# Mutating a minibinder against a DinB-like protein

The surface covered by the binder consisted of a strand and its neighbouring helices on the target, a DinB-like domain-containing protein from Emticicia. Nothing was tested at the bench, so all structures and effects on binding are computed predictions.

Target sequence: MPPTTNTNIRTNKYQYLQESVHYHVQCSRKIIQNLKTESIDPVLKDKLCQIWQIESAWFACIRCVPDLHRHDGQFLSEEILNNWTQLSNQFSAYVWSLNETRMNEVVHVYIPGILDFYMPRFNLIQICIDHSKIHHEQLSKLLVNPESDFKF

Starting minibinder, 89 residues: MSLEDKAEKIIKLISRIIHEVLLKGSKDYYVKMSMNFIDPNDISLTIRFTIGDSSEIPFSNDGLTDEEIDEKLDEVIEFLEKRLKKLEK

Predicted structure:
Amino acid sequence: MPPTTNTNIRTNKYQYLQESVHYHVQCSRKIIQNLKTESIDPVLKDKLCQIWQIESAWFACIRCVPDLHRHDGQFLSEEILNNWTQLSNQFSAYVWSLNETRMNEVVHVYIPGILDFYMPRFNLIQICIDHSKIHHEQLSKLLVNPESDFKF
Amino acid sequence: MSLEDKAEKIIKLISRIIHEVLLKGSKDYYVKMSMNFIDPNDISLTIRFTIGDSSEIPFSNDGLTDEEIDEKLDEVIEFLEKRLKKLEK
């Protein structure tokens, strides 16, 4: 039996987190595929821009770098989905590049007068994924194609 | 509700609180937090959380019974839910 991967659910928390990110990115791709078949009205476009900006800010914080995507995010509908896809892929690649030491590094998230907290990068990534799942649920409610839920 | 389910709920509540603080940019509230980690299979939790006026909930499961941990997690969840409701208004 593997020492930490026996028949249990997971082997260690770092590998579990990396696998969770992979699963999350697959879920994002499925949502994006569904969105490409939909007409994107102004309300949905605004929501997608907000999601992209927030996720971009989280990713910059996790890496301890400035957020390079700070403009207002006014994009054509297809550009928004491509940008979201690119961000998700970059996030996954970054998380999969981390070793245990980098996962355990304490990151300072500081916005004067708004946020001042410290936590291990591992936990920031965990929070980012959970936050993204909330966005995925909100987007799923906005989609016009509920075939799996409403067929009789 | 299992201890793991409660730990996951705490992570989600923290995520929602940070999200609301970032969106609103409120200068009346800030999050100051120090957290070790939350792991469903090994609950080791130390949370100090400040929103507005200083309010902290230190917690470690070291030396606690499962019943004591369960009660403490309920207290943390209630605290975070109260704070989230304030932010949503």

The starting design could not be placed reliably on the target. Each variant was built from the incumbent, the best design up to that point, and compared with it.

## Variant 1: methionine 35 to isoleucine

When methionine 35 to isoleucine was introduced into the binder's first strand, predicted binding held steady. Ile35 made a backbone hydrogen bond with target Tyr118 and lay against target Met119, but there was no reliable earlier pose for comparison. The starting design remained the incumbent.

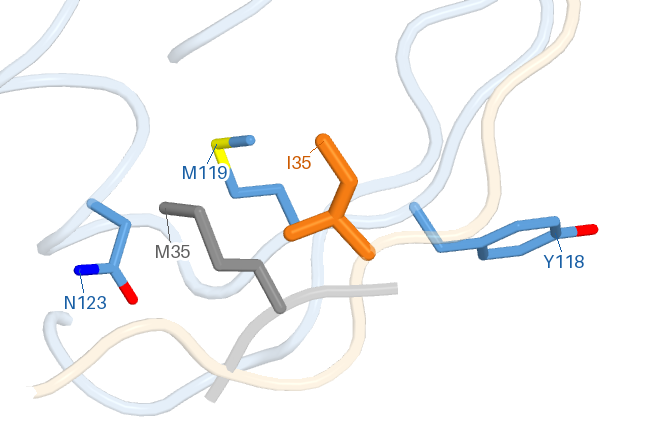
Methionine 35 to isoleucine near target Tyr118, Met119 and Asn123, with the old side chain gray, the new one orange and target residues blue. Only one of the repeated predictions is pictured each time, with dashes for its possible hydrogen bonds; a bond that most other predictions lack is treated as absent in the text.

## Variant 2: valine 21 to isoleucine and valine 31 to leucine

Checked in silico, valine 21 to isoleucine with valine 31 to leucine looked like an upgrade, and became the incumbent. A credible pose emerged, in which binder Leu31 paired its backbone with target Ile114 and Asp116 and rested on target Phe117. Ile21, in the binder's first helix, only grazed target Ile114. The longer hydrophobic side chains may have filled the interface better, though neither was tried alone.

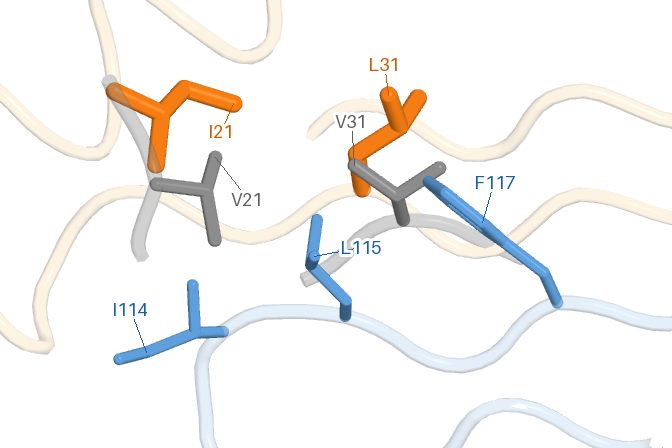
Valine 21 to isoleucine and valine 31 to leucine beside target Ile114, Leu115 and Phe117.

## Variant 3: methionine 35 to isoleucine

The predicted verdict on methionine 35 to isoleucine in this new background was a loss. Binder Met35 had reached target Met119, Asn123 and Ile127. Isoleucine kept the backbone bond to target Tyr118 but packed against Met119 alone. The shorter, branched side chain probably could not stretch to the target helix, and methionine stayed.

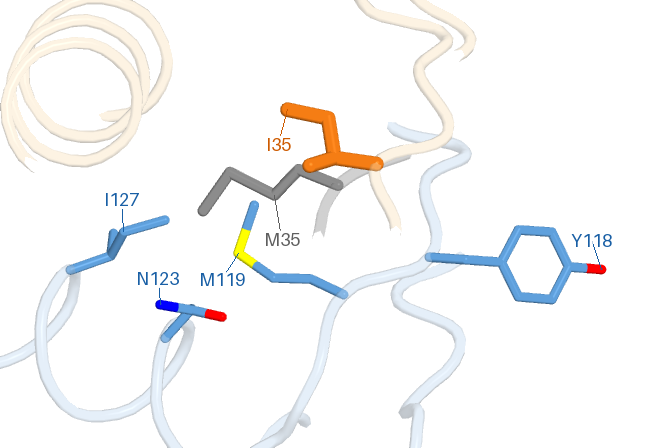
Methionine 35 to isoleucine with target Tyr118, Met119, Asn123 and Ile127.

## Variant 4: isoleucine 38 to leucine

Isoleucine 38 to leucine left the binder likely looser than the incumbent in the model, and was dropped. From its loop, Ile38 had nestled among target Lys13, Asn104, Pro120 and Phe122, with a backbone hydrogen bond to Lys13. Leucine held no lasting contact. The two are isomers, so the position of the branch apparently mattered.

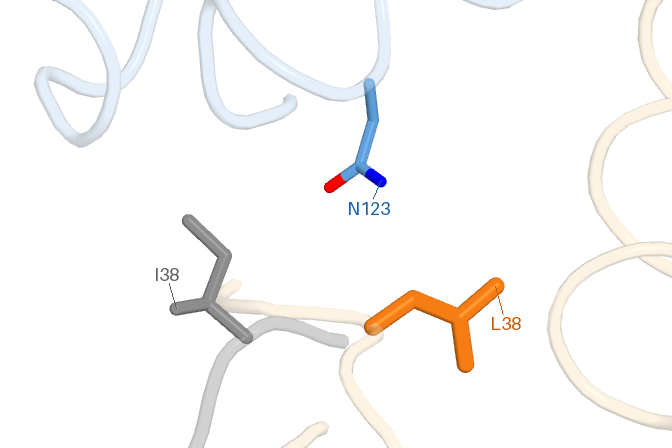
Isoleucine 38 to leucine near target Asn123, with the old binder overlaid on the new pose.

## Variant 5: histidine 19 to aspartate

When histidine 19 to aspartate entered the binder's first helix, predicted binding declined sharply, and the mutation was discarded. His19 had hydrogen-bonded to target His131 and Gln138 while packing against target His131 and Ile134. With aspartate, no dependable pose remained. A short, charged carboxylate presumably could not replace a ring that both bonded and covered surface.

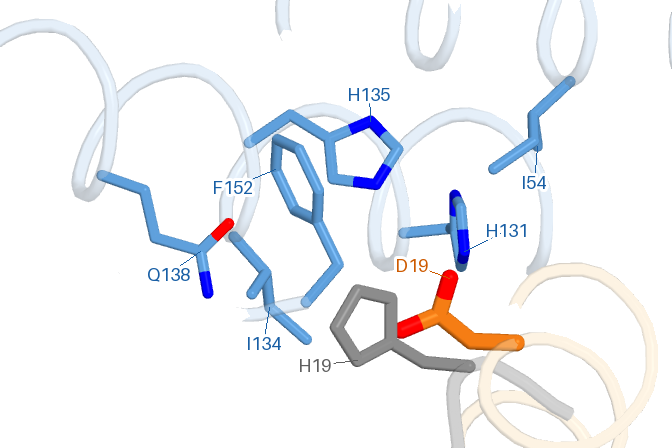
Histidine 19 to aspartate facing target His131, Ile134, His135 and Gln138.

## Variant 6: isoleucine 11 to histidine

On computation, isoleucine 11 to histidine looked like a wash. Both side chains, on the binder's first helix, lay against target Gln126 and Ile127, suggesting some tolerance for polarity. Further along, binder His19 traded a hydrogen bond with target His131 for one with target His135. The incumbent stood.

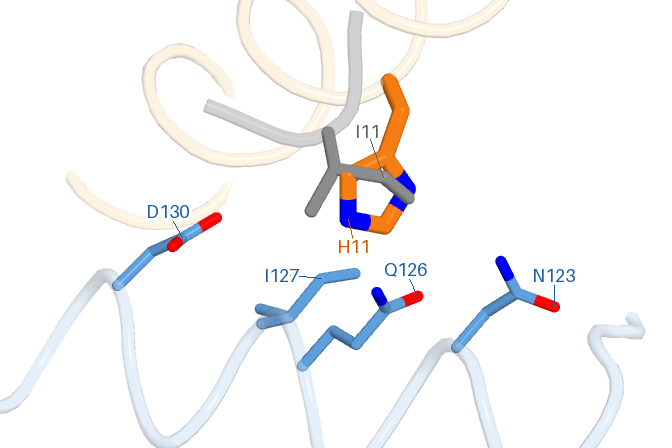
Isoleucine 11 to histidine beside target Gln126, Ile127 and Asp130.

## Variant 7: asparagine 36 to glutamine

Asparagine 36 to glutamine was judged a predicted loss and set aside. Asn36, on the binder's first strand, had touched target Pro120, whereas glutamine found no stable partner. Backbone bonds from binder Phe37 to target Asn123 and from binder Ile38 to target Lys13 also disappeared. The extra methylene may have unsettled the adjoining loop.

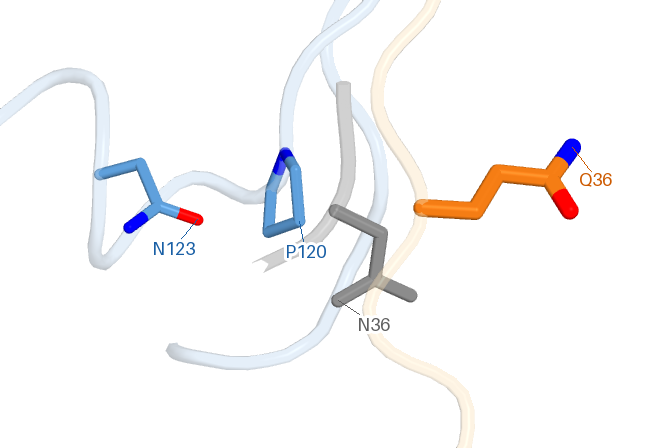
Asparagine 36 to glutamine near target Pro120 and Asn123.

## Variant 8: tyrosine 30 to arginine and phenylalanine 37 to lysine

Tyrosine 30 to arginine with phenylalanine 37 to lysine was modelled as roughly on par with the incumbent, which stayed. Binder Tyr30 had covered target Gly113, Ile114 and Asp116 and hydrogen-bonded to Asp116, but arginine kept only Gly113. Binder Lys37 lost the backbone bond to target Asn123. The contacts that vanished with glutamine 36 vanished here too, so they cannot alone explain that earlier loss.

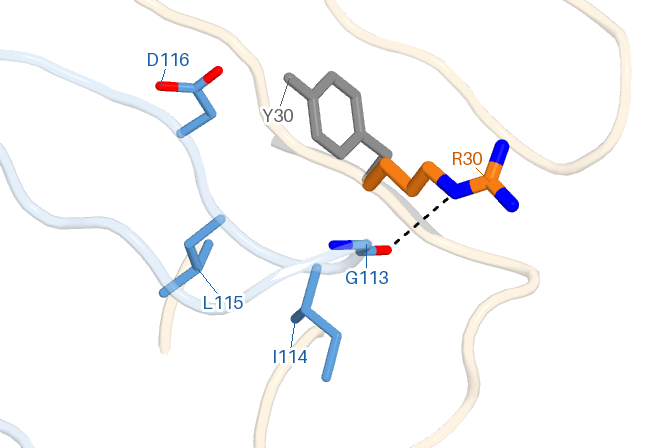
Tyrosine 30 to arginine beside target Gly113, Ile114, Leu115 and Asp116.

## Variant 9: tyrosine 29 to tryptophan and leucine 31 to valine

When tyrosine 29 to tryptophan and leucine 31 to valine were introduced, predicted binding fell, and neither was kept. Either ring at binder position 29 merely brushed target Gly113 and Ile114. Binder Val31 preserved the backbone pairing but packed against target Leu115 instead of Phe117. Losing the aromatic partner is a plausible cause, though tryptophan may have contributed.

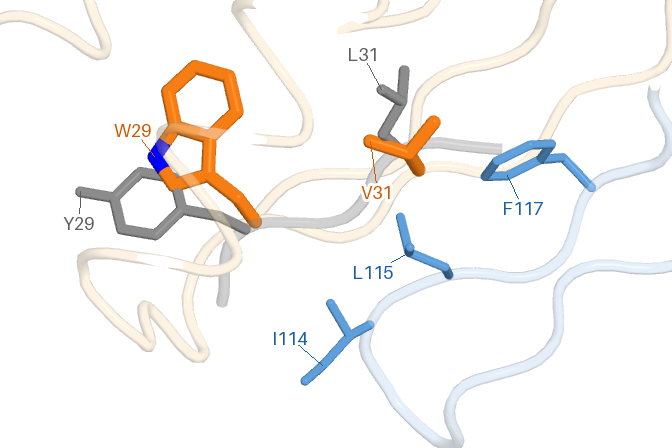
Tyrosine 29 to tryptophan and leucine 31 to valine with target Ile114, Leu115 and Phe117.

## Variant 10: serine 15 to alanine

Checked in silico, serine 15 to alanine looked like a large upgrade, and became the incumbent. Ser15, in the binder's first helix, had hydrogen-bonded to the backbone of target Ile127 and touched target Asp130. Alanine gave up that bond and packed against both Asp130 and target His131. Alanine favors helices and has no hydroxyl to strip of water, which may have let the two helices meet more comfortably.

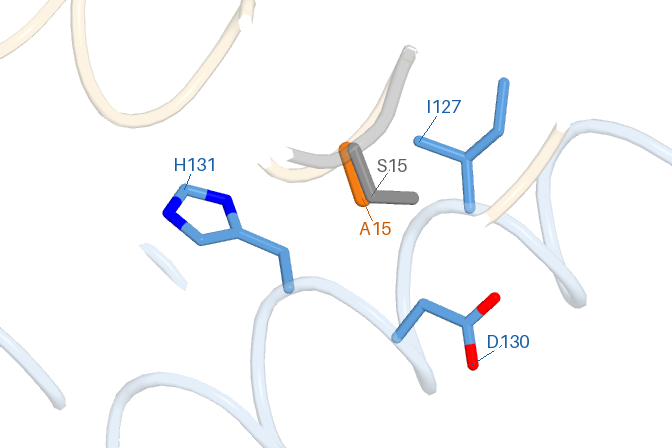
Serine 15 to alanine against target Ile127, Asp130 and His131.

## Variant 11: methionine 33 to isoleucine

The computed verdict on methionine 33 to isoleucine was a gain, and it was carried forward. Binder Ile33 retained methionine's backbone bonds with target Asp116 and Tyr118 and its packing on target Phe117, and added target Met119. Branching near the backbone suits strands, and here it seemed to broaden the hydrophobic contact. The same swap had cost contacts at binder position 35.

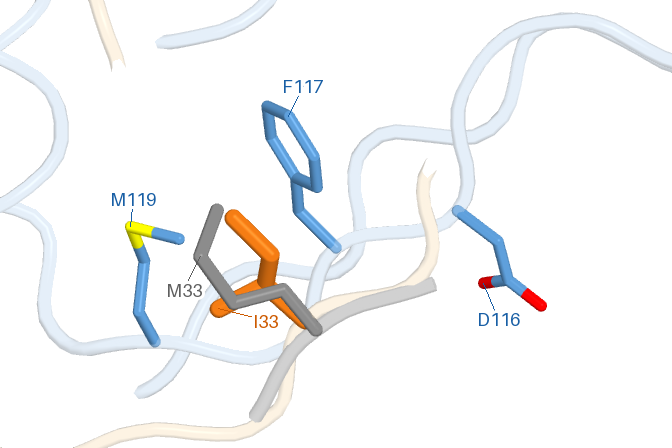
Methionine 33 to isoleucine with target Asp116, Phe117 and Met119.

## Variant 12: tyrosine 30 to arginine

Tyrosine 30 to arginine, now alone, gave a binder predicted to be about as tight as the incumbent, and was not adopted. Tyrosine's packing and its hydrogen bond to target Asp116 gave way to faint contact with target Gly113 and Ile114. Arginine formed no salt bridge with Asp116. This side chain apparently contributed less than its contacts implied.

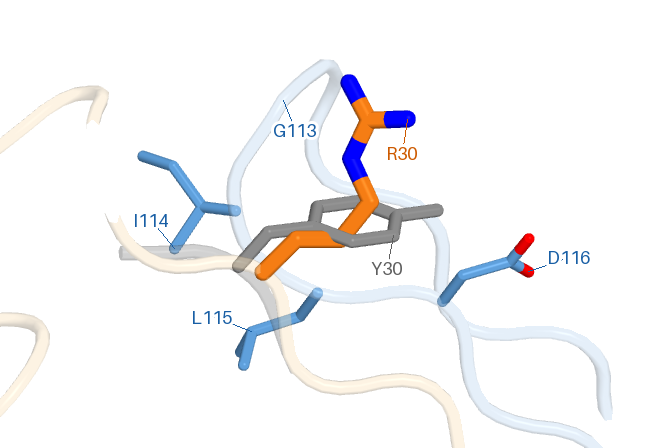
Tyrosine 30 to arginine near target Gly113, Ile114 and Asp116.

## Variant 13: histidine 19 to aspartate

When histidine 19 to aspartate was put into the updated incumbent, predicted binding again dropped steeply. Binder His19 had still bonded to target His131 and Gln138 and leaned on target Ile134, and aspartate again left no trustworthy pose. The improvements elsewhere did not compensate, so histidine stayed.

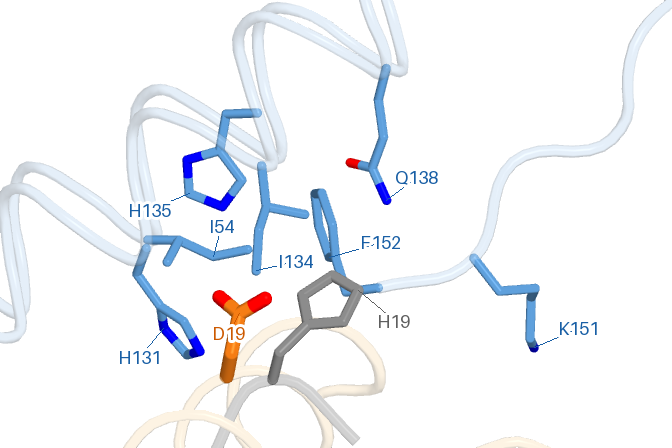
Histidine 19 to aspartate among target His131, Ile134, His135 and Gln138.

## Variant 14: leucine 23 to glutamate

In the model, leucine 23 to glutamate looked like a wash. Leu23, on the binder's first helix, had no persistent target contact, while glutamate formed a salt bridge with target Lys47. Ion pairs at an interface's rim compete with water, which may explain the lack of benefit. The incumbent was unchanged.

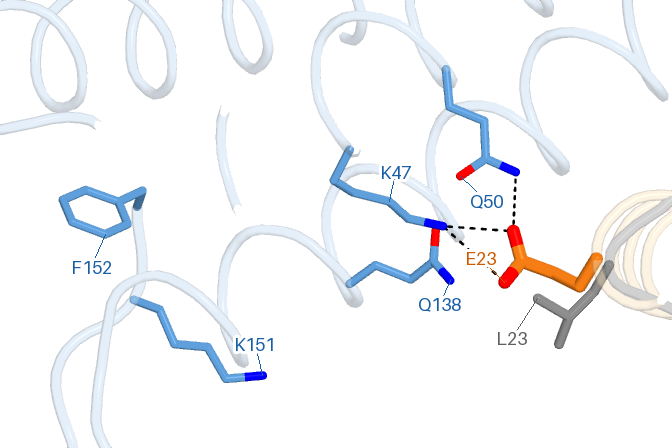
Leucine 23 to glutamate near target Lys47, Gln50 and Gln138.

## Variant 15: isoleucine 11 to tyrosine and arginine 16 to phenylalanine

Isoleucine 11 to tyrosine with arginine 16 to phenylalanine came out as a heavy predicted loss and was rejected. Binder Ile11 had rested on target Gln126 and Ile127, and binder Arg16 on target Ile134. The variant could not be positioned with confidence. Bulky rings may have crowded the helices apart, but neither mutation can be singled out.

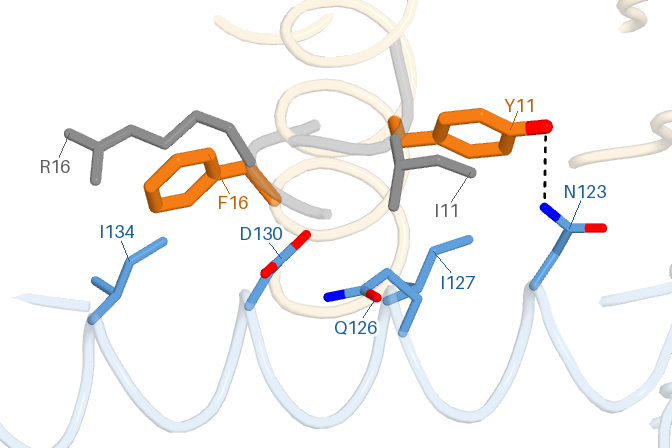
Isoleucine 11 to tyrosine and arginine 16 to phenylalanine along target Gln126, Ile127, Asp130 and Ile134.

## Variant 16: serine 34 to valine

Serine 34 to valine left modelled binding level with the incumbent's, and was not retained. On the binder's first strand, serine had only skimmed target Tyr118, whereas valine packed against it. Side chains alternate along a strand, so this contact probably lay on the face opposite binder Ile33 and Met35, away from the core.

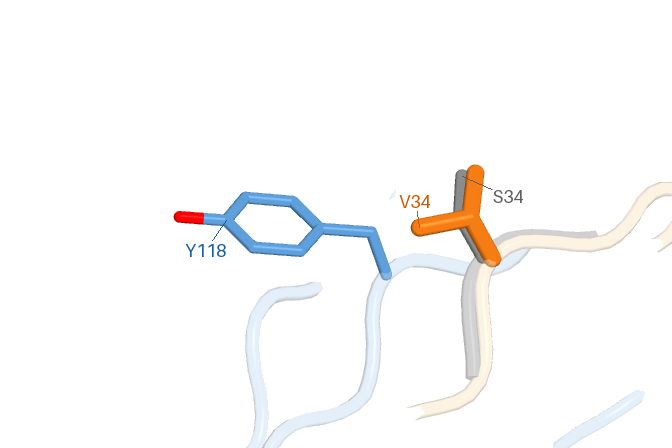
Serine 34 to valine beside target Tyr118.

## Variant 17: methionine 35 to isoleucine and asparagine 36 to aspartate

When methionine 35 to isoleucine and asparagine 36 to aspartate were introduced together, predicted binding declined greatly, and both were discarded. Binder Ile35 kept target Tyr118 and Met119 but lost Asn123, and binder Asp36 let go of target Pro120. Binder Ile38 also lost target Tyr14 and Asn104. Both positions had been sensitive before, but their shares in this loss could not be separated.

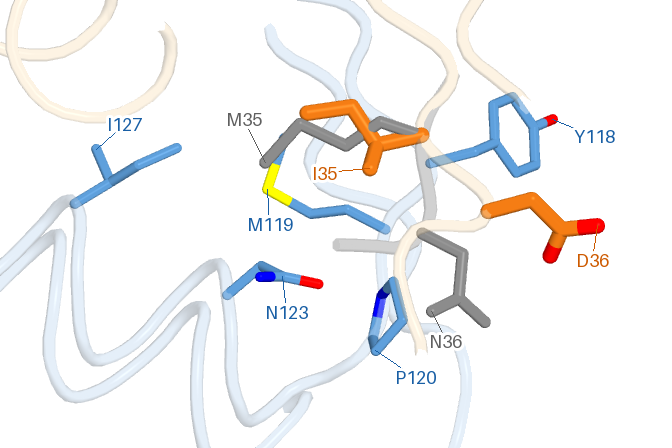
Methionine 35 to isoleucine and asparagine 36 to aspartate near target Tyr118, Met119, Pro120 and Asn123.

## The best design

The best design was variant 11, combining serine 15 to alanine, valine 21 to isoleucine, valine 31 to leucine and methionine 33 to isoleucine. It had a confidently modelled interface and was predicted to bind far better than the start.

Its sequence: MSLEDKAEKIIKLIARIIHEILLKGSKDYYLKISMNFIDPNDISLTIRFTIGDSSEIPFSNDGLTDEEIDEKLDEVIEFLEKRLKKLEK

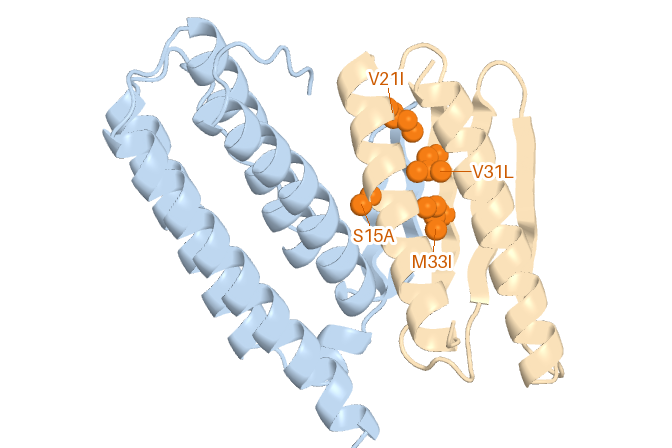
The whole final complex, with the target pale blue, the binder pale orange and side chains that differ from the start as orange spheres.

## What this target wants from a binder

The predictions favored a binder strand paired with the backbone of target Ile114, Asp116 and Tyr118. Binder Leu31 and Ile33 supplied hydrophobic packing over target Leu115, Phe117 and Met119, while the longer Met35 reached target Asn123. Beyond these, the preference was for asparagine at binder position 36 and isoleucine at 38, the latter tucked beside target Pro120 and Phe122.

On the binder helix, the predictions favored a small, nonpolar Ala15 against target Asp130 and His131, and a His19 ring bonding to target His131 and Gln138. Binder Ile14 and Ile18 added hydrophobic contacts, though they were never varied.

The mutations to avoid, by these predictions, were aspartate at binder position 19, isoleucine at 35, glutamine at 36, leucine at 38, and aromatic rings at 11 and 16 together. Changes at binder positions 23, 30 and 34 made little predicted difference, even when they added a contact.